# Side-chain changes in a nanobody designed against a Sphingobacterium heavy-metal-associated domain-containing protein

Target sequence: MNGIEEGMDIIIEVFKTNVDNHEDAHQIIDALSKLLNSIRVTIDLEDCDCVLRVEGKAFAAEEVITVLHLHGFDCELLI

Starting nanobody (VHH): QVQLVESGGGLVQAGGSLRLSCAASGSLSSNNDAGWYRQAPGKQRELVATIKSGGSTNYADSVKGRFTISRDNAKNTVYLQMNSLKPEDTAVYYCRHDELLGNFEILYWGQGTQVTVSS

The site comprised a target helix (H22 to S33), a strand (R40 to D44) and adjoining loops. In the starting design, binder CDR3 residues 103, 105 and 107 paired with the strand through backbone hydrogen bonds, while F104 and I106 lay between strand and helix. Binder framework residues R45 and W109 reached target E46. Numbering is sequential along each chain.

All structures and binding outcomes here were computed, not measured. Each candidate was built from, and compared with, the best design so far, termed the reference.

## 1. S27V/N103D

For S27V/N103D, the predicted outcome was a gain of affinity. Binder D103 kept the backbone bond to target V41 and newly touched R40, whose positive charge plausibly suited a carboxylate. Position 27, in CDR1, only grazed target H22 before and after. Neither change was isolated, and both entered the reference.

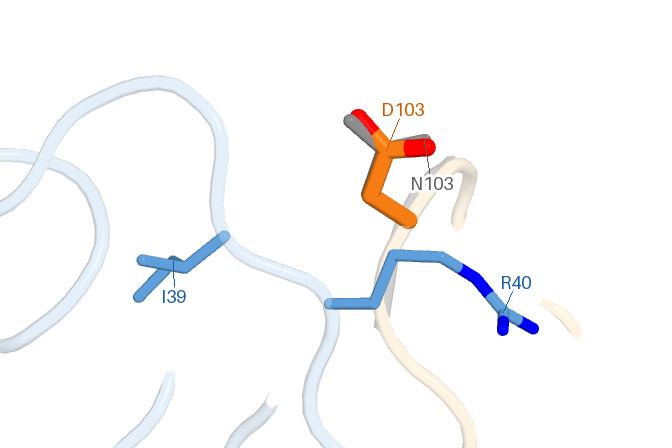
N103D near target I39 and R40, with the old side chain gray, the new one orange and target residues blue. The close-ups each come from a single predicted structure, whose polar contacts are dashed; some don't hold up in repeat predictions, and the text doesn't count them.

## 2. L101V/L107F

The L101V/L107F variant was predicted to be a much weaker binder. It had no reliable pose, so only the former contacts offered clues. Valine may have fallen short of target H26, which L101 had touched, or phenylalanine may have fitted poorly over target T42 and D44.

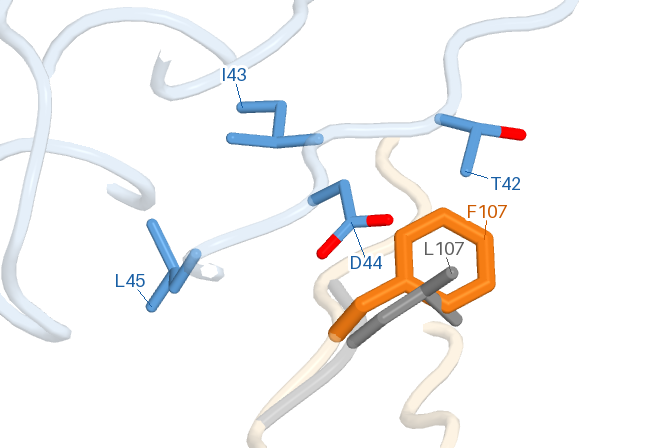
L107F laid onto the earlier design's pose, beside target T42, I43, D44 and L45.

## 3. E99V/I106V

Following E99V/I106V, the nanobody was expected to bind far more weakly, and its placement was uncertain. Valine could not reproduce the side-chain hydrogen bond from binder E99 to target H26. Shortening I106 probably also loosened its packing against target A25, H26, I29 and L45.

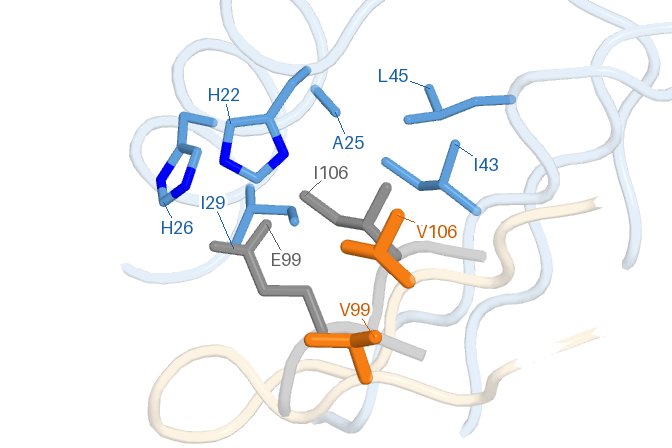
I106V and E99V near target H22, A25, H26, I29 and L45.

## 4. D103M/F104T/I106V

The D103M/F104T/I106V variant appeared, in the model, to bind much less strongly than the reference. No dependable pose emerged. Binder F104 had covered target I29, S33, I39 and V41, so shrinking it together with I106 may have underfilled this largely nonpolar surface. The charge beside target R40 was also removed.

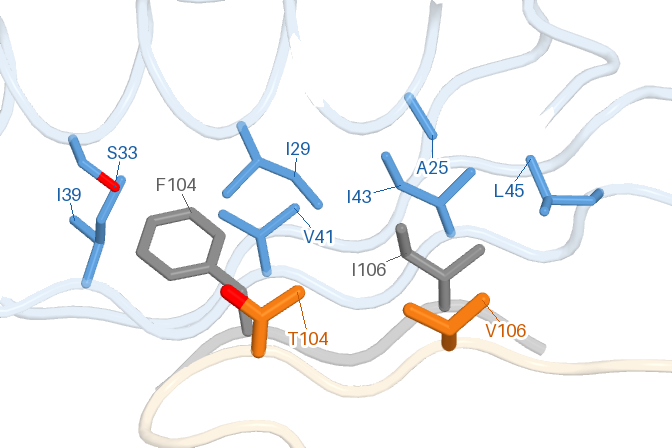
F104T and I106V near target A25, I29, S33, I39, V41 and L45.

## 5. D103Y/E105D

For D103Y/E105D, the prediction was a large loss of affinity, with no settled binding mode. Binder E105 had hydrogen-bonded to target T42 from within the paired strand. Aspartate is shorter and favors strands less, while tyrosine replaced the acid beside target R40. Either could have contributed.

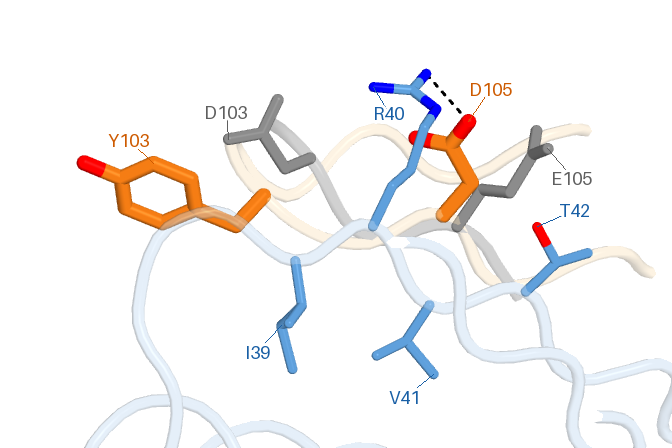
E105D and D103Y beside target I39, R40, V41 and T42.

## 6. D103G/Y108F

Built from the same reference, D103G/Y108F was computed to be the far weaker binder and could not be placed reliably. Phenylalanine lacked the hydroxyl available to binder Y108 for its hydrogen bond with target H22. Glycine may have loosened the backbone that paired with target V41.

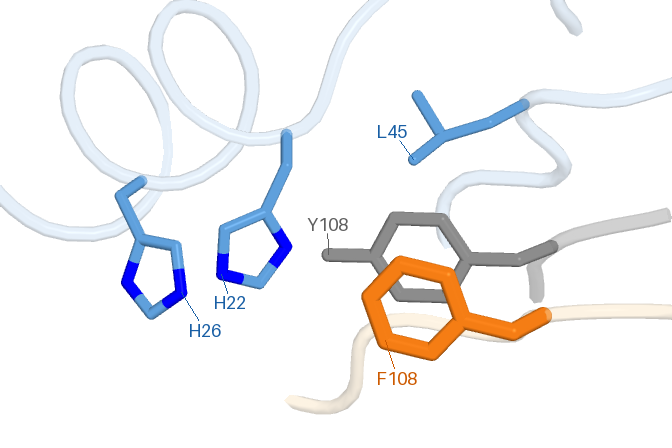
Y108F near target H22, H26 and L45.

## 7. L101Q/E105I

With L101Q/E105I, predicted binding weakened sharply and the pose became uncertain. Glutamine put a polar group where binder L101 had rested on target H26, and isoleucine offered no side-chain hydrogen bond to target T42. Their separate effects were unresolved.

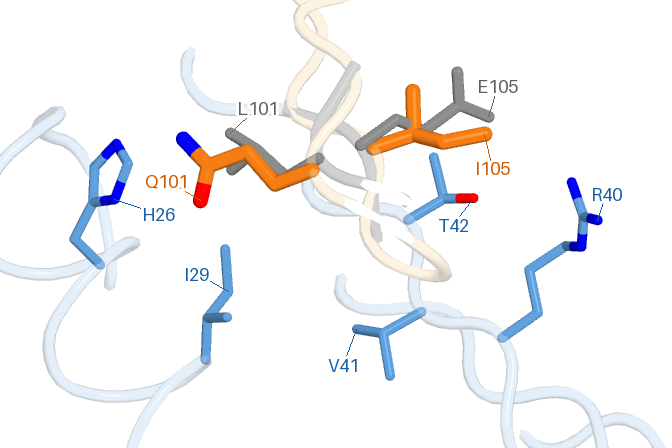
E105I and L101Q near target H26, I29, R40, V41 and T42.

## 8. F104A/E105M/I106D

The F104A/E105M/I106D variant seemed, by prediction, to bind far less strongly, and it lacked a credible pose. Alanine removed the binder's ring from target I29 and V41, methionine removed the polar partner of target T42, and aspartate brought charge toward target A25, I29 and L45. Disrupted nonpolar packing was a likely cause.

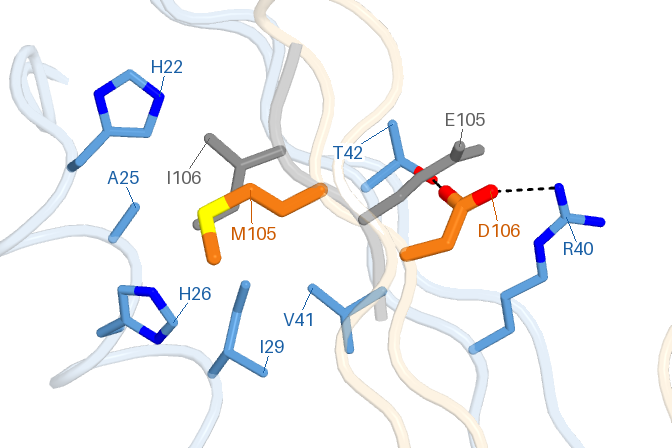
E105M and I106D near target A25, H26, I29, V41 and T42.

## 9. V27G/E105Y/L107Y

For V27G/E105Y/L107Y, the computed result was a steep drop in affinity, without a trustworthy pose. Binder positions 105 and 107 had both contacted target T42, and two bulky rings there may have disturbed strand pairing. Glycine could also have made CDR1 more flexible.

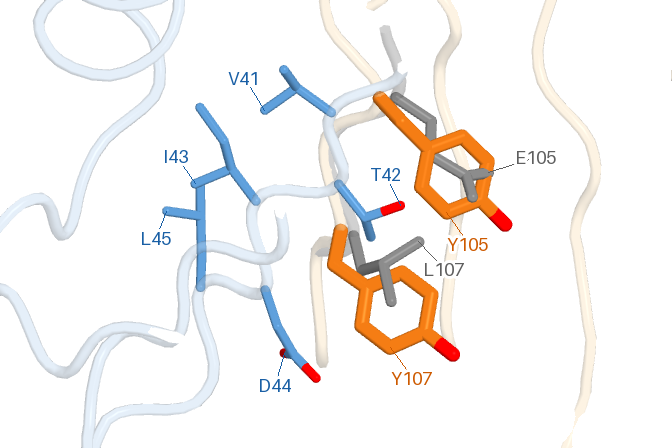
E105Y and L107Y laid onto the earlier design's pose, along target V41 to L45.

## 10. E99T/L107R

The E99T/L107R variant was modelled as a much weaker binder, with no well-defined complex. Threonine may have been too short to maintain the binder's hydrogen bond to target H26. Arginine might have complemented target D44, but no benefit was evident in this pairing.

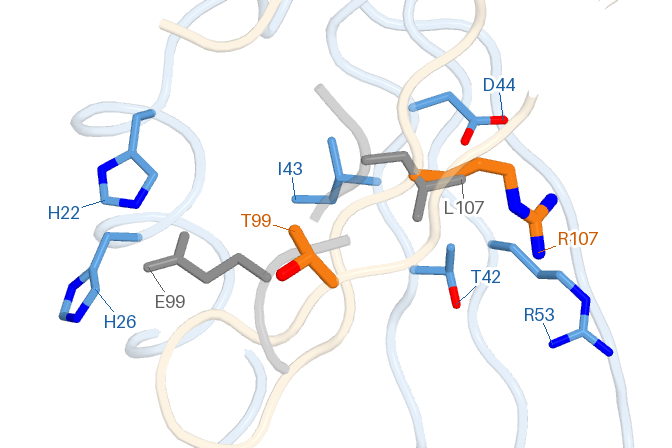
L107R and E99T near target H22, H26, T42, D44 and R53.

## 11. L101Y/D103N

Following L101Y/D103N, the nanobody was predicted to bind more weakly. Binder Y101 added a hydrogen bond to target H26, but E99 lost its own, suggesting an exchange of partners. N103 gave up target R40 and bonded to the I39 backbone. Binder F104 traded target I39 for L32, and V2 left target H22. The new contacts apparently did not repay those lost.

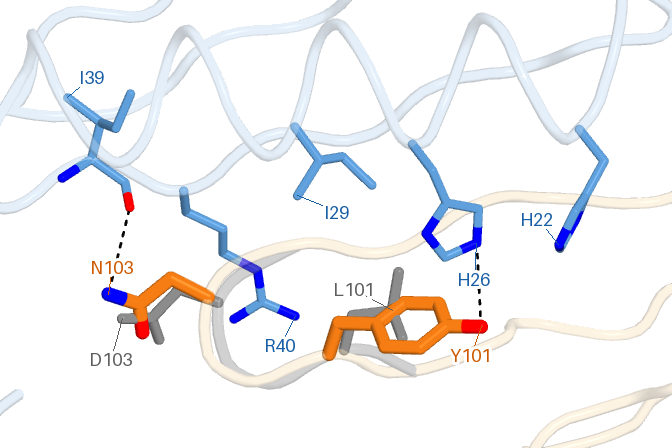
D103N and L101Y near target H22, H26, I29, I39 and R40.

## 12. F104V/L107F

In the model, F104V/L107F appeared to bind much less strongly, and no reliable pose was found. Valine probably covered less of target I29, S33, I39 and V41 than the binder's ring had. L107F recurred from candidate 2, again with a second change, so its own cost remained unknown.

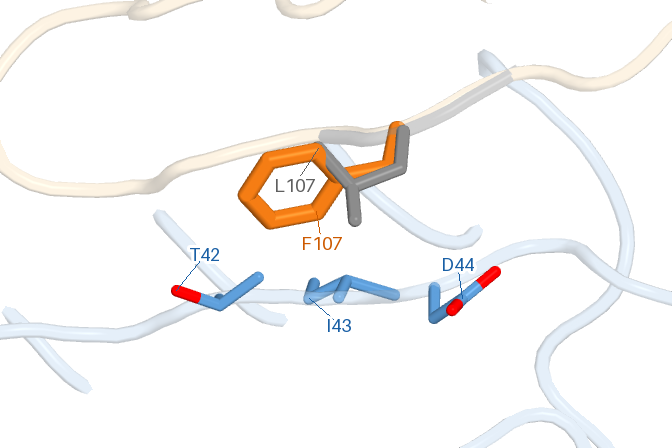
L107F laid onto the earlier design's pose, beside target T42, I43 and D44.

## 13. D103N/L107K

For D103N/L107K, the predicted outcome was a loss of affinity. Binder K107 kept leucine's packing on target T42 and D44 and its backbone bonds to I43 and L45, but formed no salt bridge. N103 lost target R40 and F104 lost target I39, as in candidate 11, which implicated the shared D103N without isolating it.

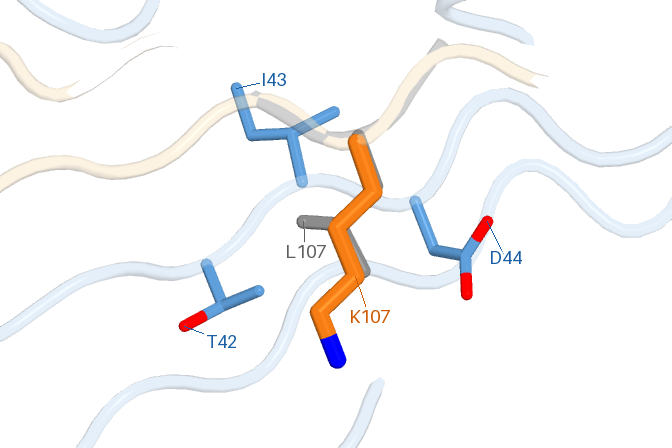
L107K beside target T42, I43 and D44.

## 14. F104Y/L107D

The F104Y/L107D variant was expected to be the weaker binder by a wide margin, and its position was unresolved. Aspartate at binder position 107 may have been repelled by target D44, while tyrosine's hydroxyl may have crowded the surface around target I29, S33 and I39.

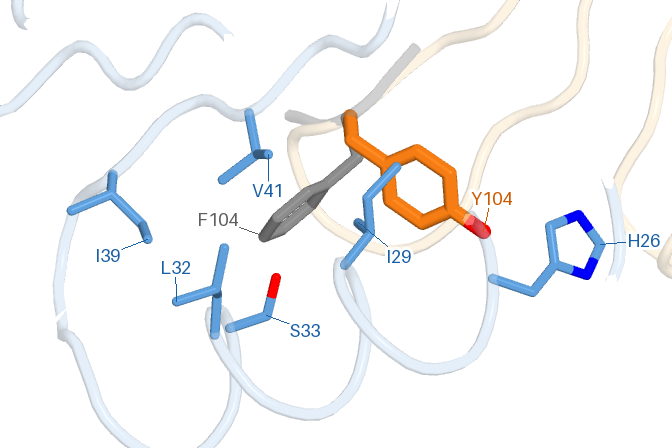
F104Y near target I29, L32, S33, I39 and V41.

## 15. E105V/Y108I

Following E105V/Y108I, the nanobody was predicted to bind more strongly. Binder V105 lost target T42 but kept the backbone bonds to V41 and I43, consistent with valine's preference for strands. I108 only skimmed target H22 and L45, and F104 lost target I39. However, binder E99 now packed against and hydrogen-bonded to H22, perhaps using room vacated by tyrosine, and D103 formed a salt bridge with target R40. Both changes entered the reference.

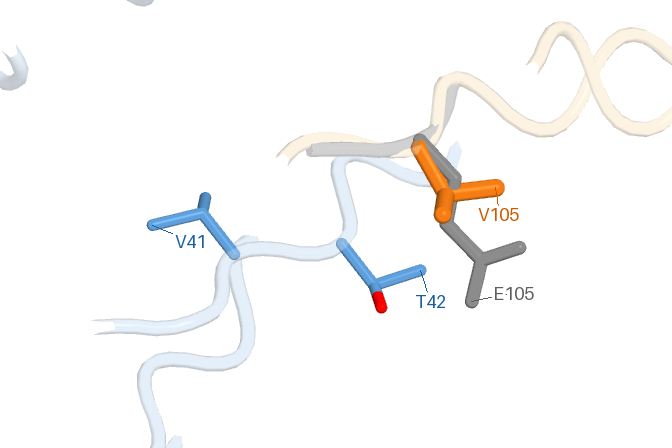
E105V beside target V41 and T42.

## 16. V27S/I108Y

The V27S/I108Y variant seemed, computationally, to bind far less strongly than the new reference, with no dependable pose. Both binder positions had made only marginal contacts, at target H22 or L45, which did not explain so large an effect. Tyrosine might have displaced E99 from H22.

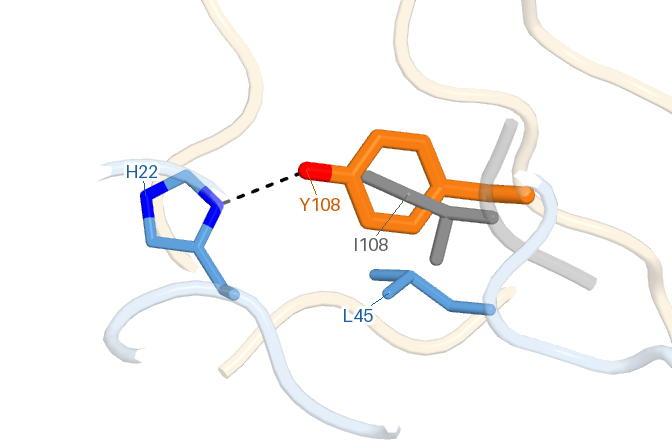
I108Y near target H22 and L45.

## 17. D103N/F104H

For D103N/F104H, the prediction was a large loss of affinity and an uncertain pose. Asparagine removed the binder's salt bridge to target R40, leaving no acid at 103 or 105. Histidine placed a more polar ring where F104 had met target I29, S33 and V41.

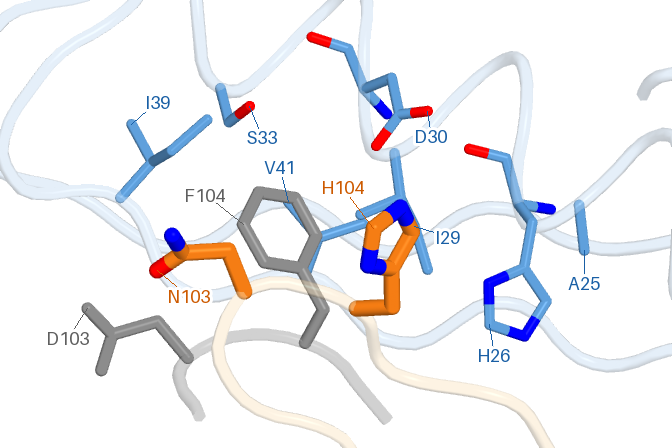
D103N and F104H laid onto the earlier design's pose, near target I29, S33, I39 and V41.

## 18. D103N/F104H/V105E

The D103N/F104H/V105E variant was predicted to be a stronger binder than the reference. Binder E105 took over the salt bridge to target R40 and packed on T42. H104 contacted target I29, I39, R40 and V41 and hydrogen-bonded to the V41 backbone, while N103 touched R40 but lost its V41 bond. Only V105E distinguished this candidate from candidate 17, so glutamate was decisive in this background, probably by restoring a charged partner for R40. All three changes were kept.

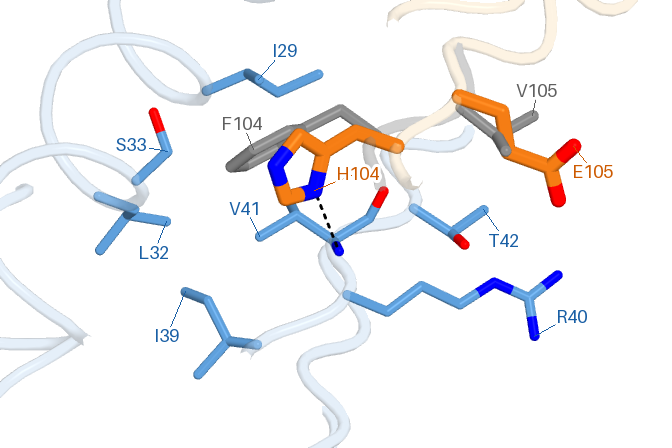
F104H and V105E near target I29, I39, R40, V41 and T42.

## Final design and interface requirements

Candidate 18 was the best overall and was predicted to bind far more strongly than the starting design, with a confidently modelled interface. Positions 103 and 105 had reverted, leaving S27V, F104H and Y108I as the net changes.

Final sequence: QVQLVESGGGLVQAGGSLRLSCAASGVLSSNNDAGWYRQAPGKQRELVATIKSGGSTNYADSVKGRFTISRDNAKNTVYLQMNSLKPEDTAVYYCRHDELLGNHEILIWGQGTQVTVSS

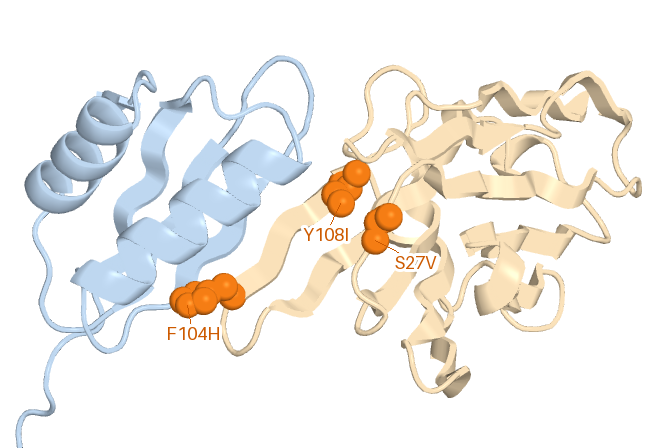
The final complex, with the target pale blue, the binder pale orange and side chains that differ from the start as orange spheres.

The predictions favored a CDR3 paired with the target strand through the backbones of binder residues 105 and 107. Every improved design had an acid contacting target R40, at either 103 or 105. Position 104 suited a ring against target I29 and V41: phenylalanine, or histidine when accompanied by E105. The best designs kept I106 between helix and strand, L107 over target T42 and D44, and L101 on target H26. They also combined V27 and I108 with an E99 bonded to target H22 and H26, and retained the framework contacts of R45 and W109 with target E46 and D44.

The predictions disfavored small residues at 104, shorter or charged residues at 106, aromatic or charged residues at 107, and loss of the acid at 99. These substitutions were all tested alongside others, so their individual costs remained inferences.